The surface that the binder covers on its target, a DUF1902 domain-containing protein from Saprospirales, consists of an exposed β-strand edge and the helix lying beside it. The binder is a miniprotein of 63 residues.

Target sequence: MRILGYIPHPLLKITVFKMDTRLTVKFETANCEAAFKFRADDYLQSIEDVQRLVDAPFLAAVETMVARLEQEGAQALARVIPNEPEDFEEII

Starting binder: SLEELVDLILDAYAEEGGSRFEVTLPDGEIADVYARVADGTLTFTVEFDDDDFTYLEIKIKLN

Predicted starting complex, target first:
Amino acid sequence: MRILGYIPHPLLKITVFKMDTRLTVKFETANCEAAFKFRADDYLQSIEDVQRLVDAPFLAAVETMVARLEQEGAQALARVIPNEPEDFEEII
Amino acid sequence: SLEELVDLILDAYAEEGGSRFEVTLPDGEIADVYARVADGTLTFTVEFDDDDFTYLEIKIKLN
Repeated sequence: MRILGYIPHPLLKITVFKMDTRLTVKFETANCEAAFKFRADDYLQSIEDVQRLVDAPFLAAVETMVARLEQEGAQALARVIPNEPEDFEEII
Repeated sequence: SLEELVDLILDAYAEEGGSRFEVTLPDGEIADVYARVADGTLTFTVEFDDDDFTYLEIKIKLN
């Protein structure tokens, strides 16, 4: 795994790294993480290529998604997540 | 939008309660979603039907 760099952002920790033929752009907050995974090729290999991909519209969309996840996701998912009953059904 | 995708995933997960389900995107594309709960973390892996180059992994801490 090789970290290609970080994209400065006031609210998100944005890490760009490459592993073999896969390029990952990871957006993190305290409670959520969203990782977009692409195949690295001649057109998408460097931090500069990723910076062109992660433009203002893309950042705005990710910010909205993460805010939604933090605001509702944990509350809603906590209510609907089953108490691991599948362990008994699948194993037994 | 990504917000719409998250809404679709959360609604489908709540409705079906399964570890694998499909969501239909606003443009008509179908995405397969795999849900996993481990160690207090809910992970969604979103695979797009015709795209083996790109997928999205979402993790949410359940604290």

At the outset, the binder's fourth strand pairs with the target's strand through backbone hydrogen bonds to Asn31, Glu33, Ala35 and Lys37, while its first helix rests against the target's Met65, Arg68, Leu69 and Leu77. All structures and outcomes here are computed predictions, not laboratory measurements. Each variant is made from, and compared with, the baseline, meaning the best design so far. Mutated positions always belong to the binder.

## Variant 1: positions 6, 10 and 60

Val6→Phe + Leu10→Phe + Ile60→Val alters two helix residues and one in the fourth strand. Val6 touches the target's Met65 and Leu69, Leu10 its Leu77, and Ile60 its Leu69 and Ala74. Together the mutations increase predicted affinity, and this variant becomes the baseline.

The binder shifts position. Phe6 meets the target's Phe36, Ala61 and Met65, and Phe10 lies on its Met65, Arg68, Leu69 and Glu72, with a backbone hydrogen bond to Arg68. Val60 touches the target's Cys32, Leu69 and Glu70, and the binder's Asp11 gains a salt bridge to Arg68. The rings plausibly cover this largely nonpolar surface better, though no single mutation can be credited.

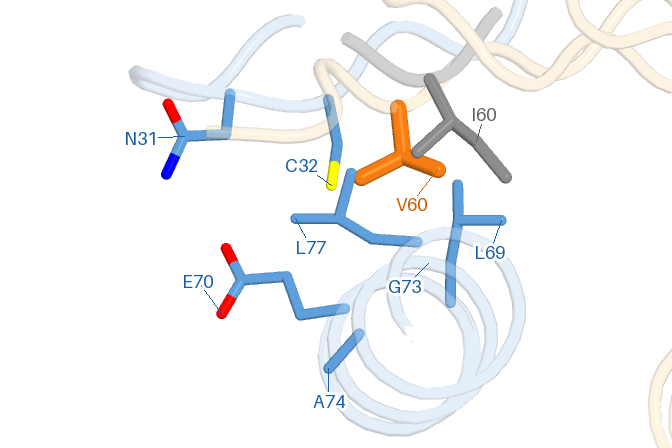
Ile60→Val near the target's Cys32, Leu69 and Glu70, with the old side chain gray, the new one orange and target residues blue. Only one of the repeated predictions is pictured each time, with dashes for its possible hydrogen bonds; the text follows the consensus of the predictions, so the two can differ.

## Variant 2: positions 54, 55 and 62

In Thr54→Tyr + Tyr55→Asp + Leu62→Gln, the original residues contact, respectively, the target's Phe38, its Lys37, and its Gly73 and Leu77. The combination is predicted to be inconsequential for binding, and the baseline stays.

Tyr54 reaches the target's Phe36 as well as Phe38, Asp55 forms a salt bridge with its Arg22, and Gln62 keeps only Leu77. These gains may be offset by lost packing on Lys37 and Gly73.

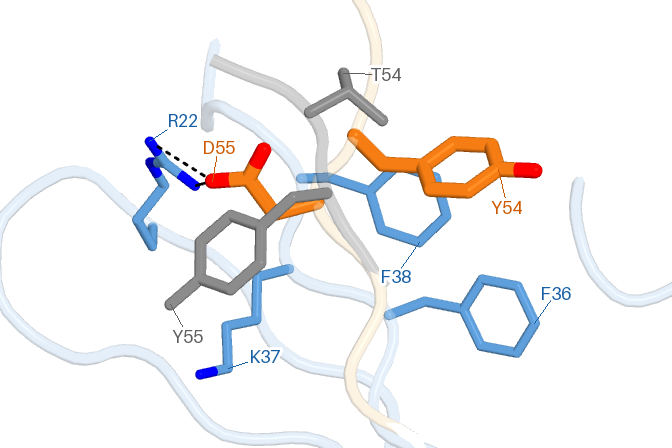
Thr54→Tyr and Tyr55→Asp with the target's Arg22, Phe36, Lys37 and Phe38.

## Variant 3: position 10

Phe10→Pro replaces the helix residue that spans the target's Met65, Arg68, Leu69 and Glu72. The prediction classes it as strongly affinity-reducing, and it is discarded.

No reliable bound arrangement emerges. Proline removes the aromatic ring and lacks the amide hydrogen that a helix needs, so both packing and helix geometry probably suffer.

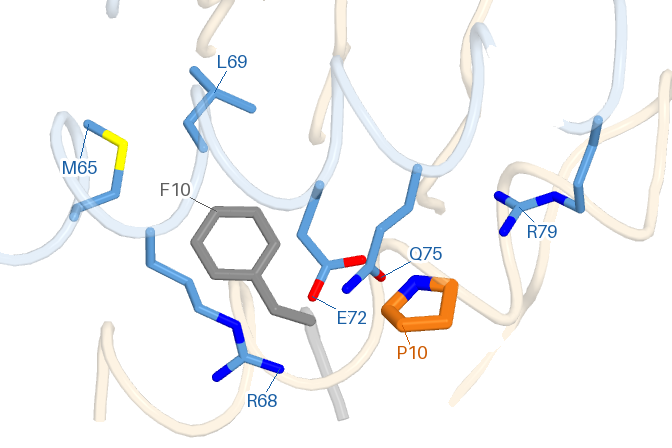
Phe10→Pro, laid onto the earlier design's pose, near the target's Met65, Arg68, Leu69 and Glu72.

## Variant 4: position 11

Asp11→Glu lengthens the acidic helix residue that pairs with the target's Arg68. This change lowers predicted affinity, so aspartate is retained.

Glu11 finds no stable partner, and the hydrogen bond from the binder's Phe10 backbone to Arg68 also disappears. Since the charge is unchanged, the shorter, less flexible aspartate seems to place its carboxylate better.

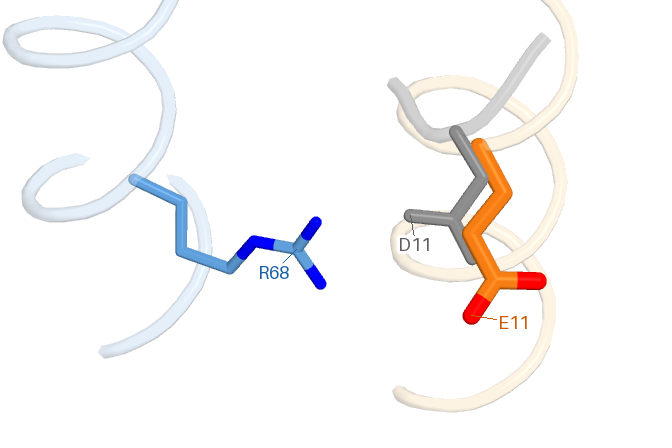
Asp11→Glu beside the target's Arg68.

## Variant 5: position 58

Ile58→Leu moves the branch point of a fourth-strand side chain that rests on the target's Met65 and Leu69. It is predicted to benefit binding and joins the baseline.

Leu58 contacts the target's Ala34 and Met65, and the binder's Leu42 now reaches the target's Glu72. The two isomers are equal in size, which suggests a better fit of shape where the target's strand meets its helix.

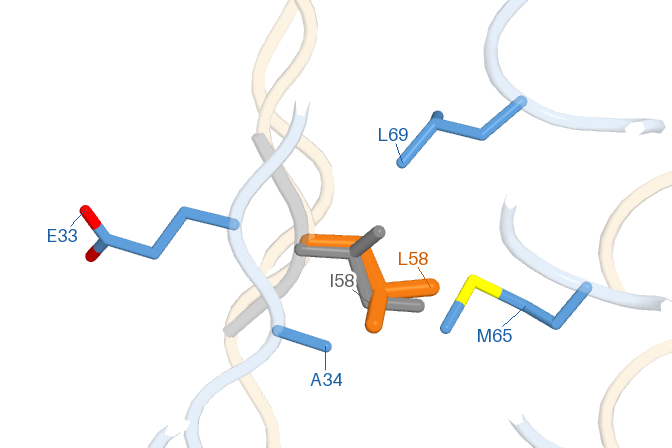
Ile58→Leu among the target's Glu33, Ala34, Met65 and Leu69.

## Variant 6: positions 10 and 62

Phe10→Trp + Leu62→Met changes the ring that sits on the target's Met65, Arg68, Leu69 and Glu72, along with a loop residue touching its Gly73. The pair is modelled as strongly affinity-reducing and is not kept.

Trp10 lies further along the target's helix, on Glu72, Gly73 and Ala76, and Met62 reaches its Leu77, Ala78 and Ile81. The binder's Phe6 leaves the target's Phe36 and Ala61. Tryptophan may be too bulky for the original site, although methionine's part cannot be separated.

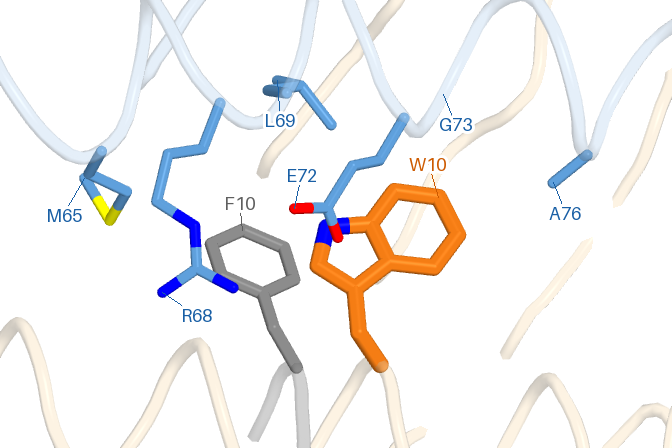
Phe10→Trp with the target's Met65, Arg68, Leu69, Glu72, Gly73 and Ala76.

## Variant 7: position 10

Phe10→Ala trims the side chain covering the target's Met65, Arg68, Leu69 and Glu72 to a methyl group. Computed affinity decreases, and the baseline is unchanged.

Ala10 makes no lasting contact. The binder moves, and its Phe6 trades the target's Phe36, Ala61 and Met65 for Arg68 and Leu69. Because alanine suits a helix, the loss points to the ring itself, which appears to keep the binder's helix in register.

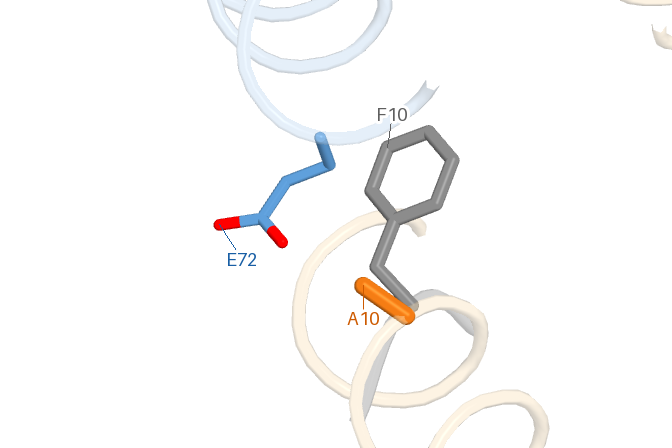
Phe10→Ala near the target's Glu72, with the old binder laid onto the new pose.

## Variant 8: positions 6, 10 and 14

Phe6→Leu + Phe10→Lys + Ala14→Lys acts along the binder's helix. Phe6 touches the target's Phe36, Ala61 and Met65, Phe10 covers its helix around Arg68, and Ala14 only grazes that arginine. The set is predicted to be very harmful to binding and is dropped.

In a shifted pose, Leu6 touches the target's Met65 and Arg68, Lys10 sits near the positive Arg68, and Lys14 has no consistent partner. The binder's Asp11 loses its salt bridge. Reduced packing and charge repulsion probably both contribute.

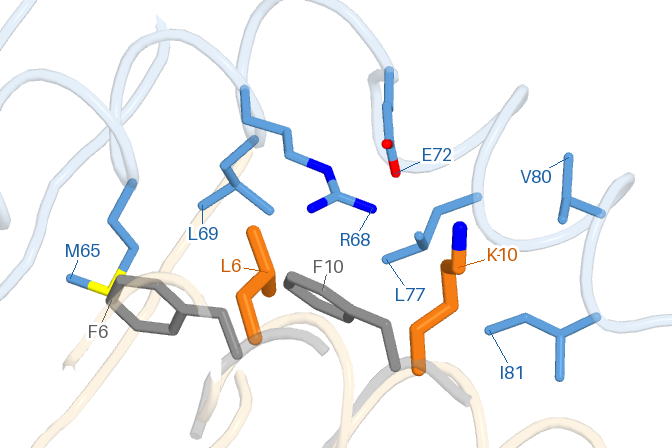
Phe6→Leu and Phe10→Lys near the target's Met65, Arg68, Leu69 and Glu72, with the old binder laid onto the new pose.

## Variant 9: positions 13, 56 and 60

The mutations are Tyr13→Arg + Leu56→Met + Val60→Asn. Tyr13, in the helix, brushes the target's Glu72 and Arg79. In the fourth strand, Leu56 contacts the target's Phe36, and Val60 its Cys32, Leu69, Glu70 and Gly73. The prediction is strongly affinity-reducing, so the baseline stands.

Arg13 pairs with the target's Glu72 but approaches its Arg79, Met56 keeps Phe36, and Asn60 hydrogen-bonds to the Leu69 backbone. The binder's Asp11 loses Arg68, and its Phe10 loses Met65. The new polar contacts may not repay these losses or the cost of placing an amide in a nonpolar site.

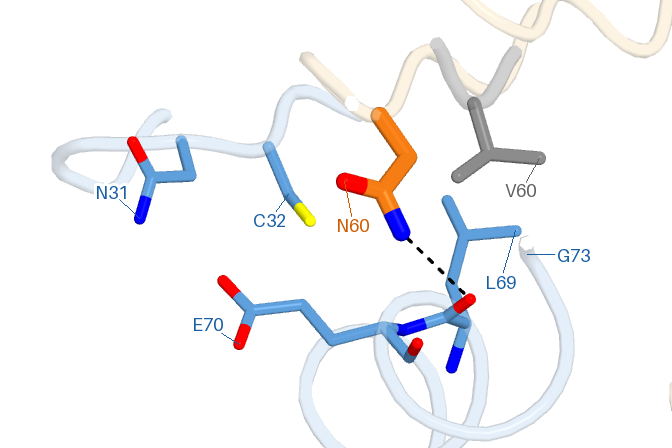
Val60→Asn among the target's Cys32, Leu69, Glu70 and Gly73.

## Variant 10: positions 6 and 54

Phe6→Val + Thr54→Ile restores the starting residue where the ring meets the target's Phe36, Ala61 and Met65, and replaces a strand residue lying on its Phe38. Predicted affinity falls, and neither mutation is kept.

Ile54 still touches Phe38, whereas Val6 contacts only the target's Met65 and Arg68, and the binder's Phe10 slips off Met65. The missing ring is the likelier cause, though it is not tested alone.

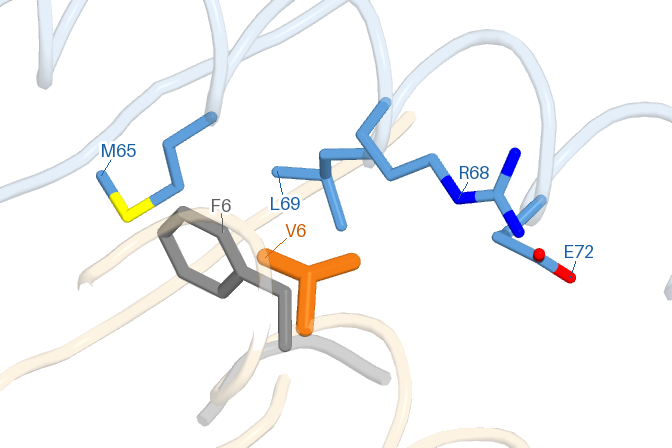
Phe6→Val near the target's Met65, Arg68 and Leu69, with the old binder laid onto the new pose.

## Variant 11: position 54

Thr54→Ala shortens the strand residue next to the target's Phe38. The effect on predicted binding is negligible, and the baseline stays.

Ala54 still touches Phe38, while the binder's Phe53 exchanges packing on the target's Arg39 for a backbone hydrogen bond. Threonine's hydroxyl and extra methyl apparently add little here.

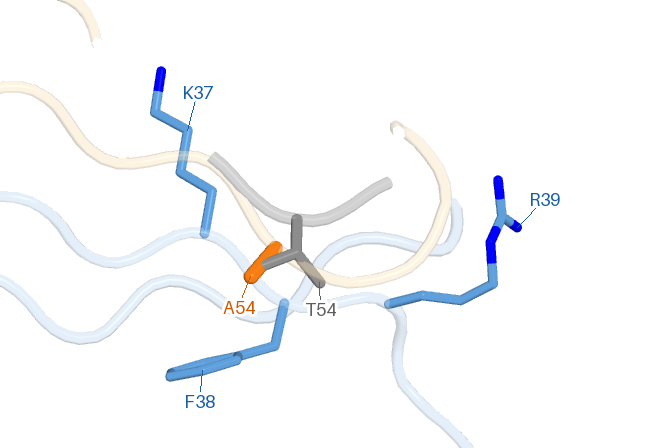
Thr54→Ala beside the target's Lys37, Phe38 and Arg39.

## Variant 12: position 53

Phe53→Tyr adds a hydroxyl to a loop residue that leans on the target's Arg39 and hydrogen-bonds through its backbone to Arg22. It is modelled as affinity-neutral and is not adopted.

Tyr53 makes the same contacts, so the hydroxyl seems neither to help nor to obstruct.

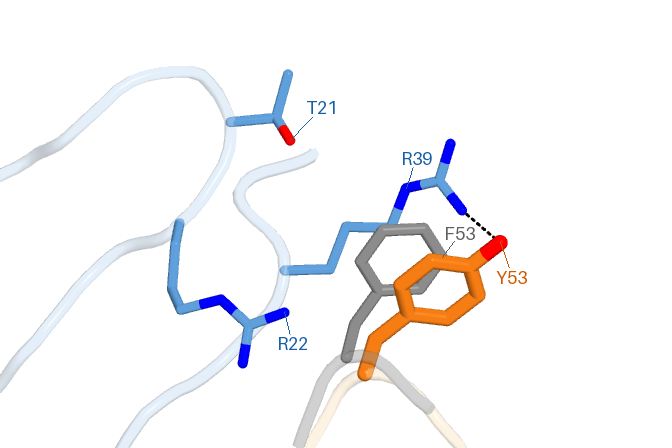
Phe53→Tyr with the target's Thr21, Arg22 and Arg39.

## Variant 13: positions 53 and 56

Phe53→Leu + Leu56→Ile changes the loop residue by the target's Arg22 and Arg39 and the strand residue on its Phe36. The pair raises predicted affinity and forms the new baseline.

Leu53 packs against the target's Phe36 and Phe38, Ile56 keeps Phe36, and the binder's Asp51 and Asp52 gain backbone hydrogen bonds to Arg39. Leucine may fit the aromatic patch better, and β-branched isoleucine generally favors strands, but their contributions are unresolved.

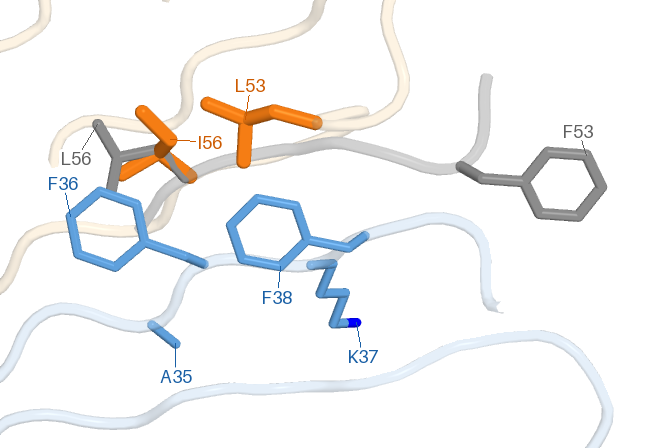
Phe53→Leu and Leu56→Ile near the target's Phe36, Lys37 and Phe38, with the old binder laid onto the new pose.

## Variant 14: position 3

Glu3→Leu replaces a helix residue in marginal contact with the target's Ala61 and Thr64. It makes no appreciable difference to predicted binding, and glutamate remains.

Leu3 does pack against both residues, but a contact at the rim of the interface probably buries too little to matter.

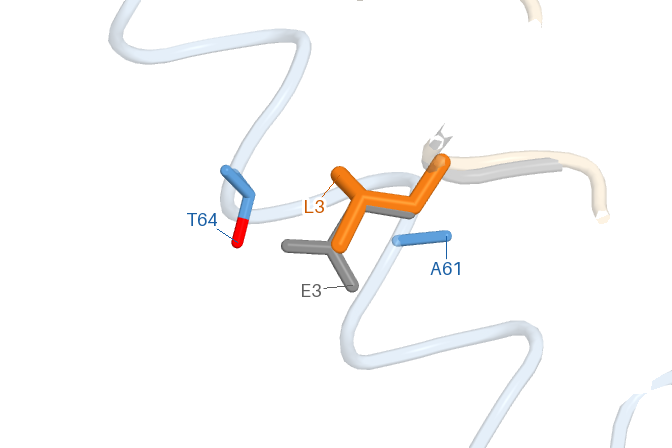
Glu3→Leu next to the target's Ala61 and Thr64.

## Variant 15: position 57

Glu57→Trp affects a strand residue whose backbone pairs with the target's Ala35 and whose charge lies near the likewise negative Glu33. The prediction is affinity-neutral, leaving the baseline as it is.

Trp57 preserves the pairing, rests on Ala35 and hydrogen-bonds to Glu33. The contacts do not explain why these apparent gains have no effect.

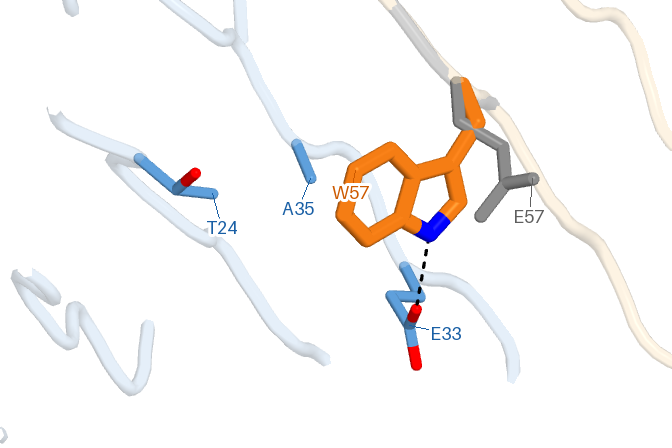
Glu57→Trp with the target's Thr24, Glu33 and Ala35.

## Variant 16: positions 54, 55 and 61

Thr54→Glu + Tyr55→Glu + Lys61→Arg alters both ends of the fourth strand. Thr54 now contacts the target's Lys37 and Arg39, Tyr55 its Lys37, and Lys61 its Asn31. The mutations increase computed affinity, and all are carried forward.

Glu54 forms salt bridges with the target's Arg22 and Arg39, and Glu55 with its Arg22 and Lys37, while Arg61 keeps the backbone bond to Asn31. Matching this basic cluster is the likely advantage, although no mutation is isolated, and an acid at position 55 brought no net gain in variant 2.

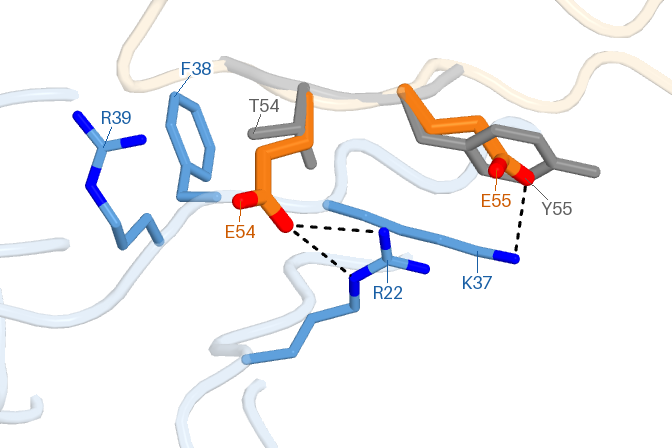
Thr54→Glu and Tyr55→Glu facing the target's Arg22, Lys37, Phe38 and Arg39.

## Variant 17: positions 52, 56 and 60

In Asp52→Tyr + Ile56→Leu + Val60→Thr, the loop residue Asp52 holds the target's Arg39 by a salt bridge and a backbone bond, close to its Asp41. Ile56 touches the target's Phe36, and Val60 its Cys32 and Leu69. The combination is predicted to harm binding severely and is set aside.

The binder has no dependable placement. Leucine served at position 56 in earlier baselines, so suspicion falls on the lost charge at 52, the added hydroxyl at 60, or both.

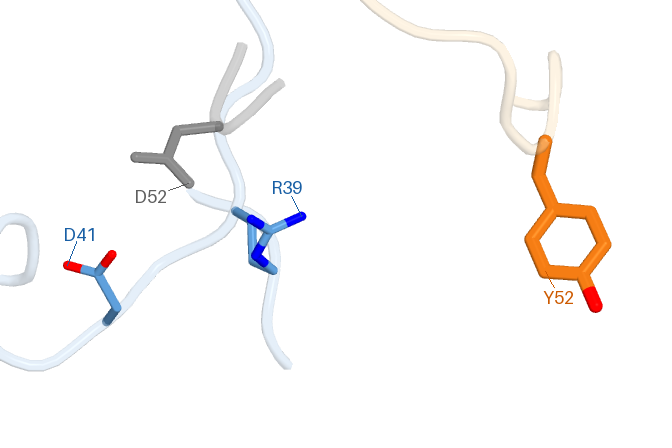
Asp52→Tyr, laid onto the earlier design's pose, near the target's Arg39 and Asp41.

## Variant 18: position 2

Leu2→Arg puts a charge at the start of the binder's helix, where leucine contacts the target's Phe36, Phe58 and Ala61. The mutation is modelled as affinity-reducing and is not retained.

Arg2 keeps only Phe58, and the backbone bond from the binder's Phe10 to the target's Arg68 is lost. This nonpolar patch probably accommodates a charged group poorly.

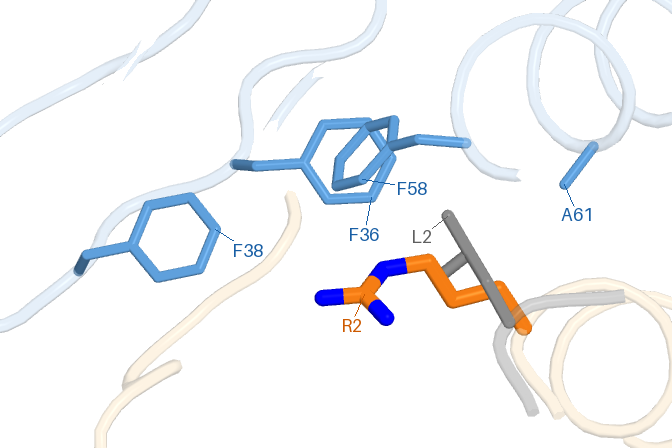
Leu2→Arg among the target's Phe36, Phe38, Phe58 and Ala61.

## The resulting design and the target's preferences

The best design is variant 16, which accumulates the mutations of variants 1, 5, 13 and 16. It is predicted to bind far better than the starting design, through a confidently modelled interface.

Final binder: SLEELFDLIFDAYAEEGGSRFEVTLPDGEIADVYARVADGTLTFTVEFDDDDLEEIELKVRLN

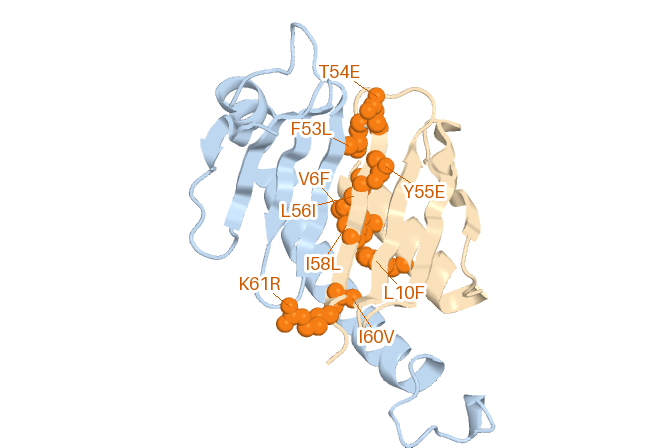
The final complex, with the target pale blue, the binder pale orange and side chains that differ from the start as orange spheres.

The predictions favor a binder strand paired with the target's edge from Asn31 to Arg39, backed by well-fitted nonpolar side chains. In the binder's helix, these are leucine at 2 and phenylalanine at 6 and 10, covering the target's Phe36, Phe58, Met65 and Leu69. In the strand and preceding loop, they are Leu53, Ile56, Leu58 and Val60, with only Leu58 tested alone. Acidic residues are favored opposite the target's basic ones: aspartate at 11 for Arg68, and Asp52, Glu54 and Glu55 for the cluster of Arg22, Lys37 and Arg39.

The predictions disfavor proline or alanine at binder position 10, arginine at 2 and glutamate at 11. On the weaker evidence of combined mutations, they also disfavor tryptophan or lysine at 10, smaller residues at 6, polar residues at 60 and loss of the acid at 52. Additional packing at positions 3 and 57 brings no predicted gain.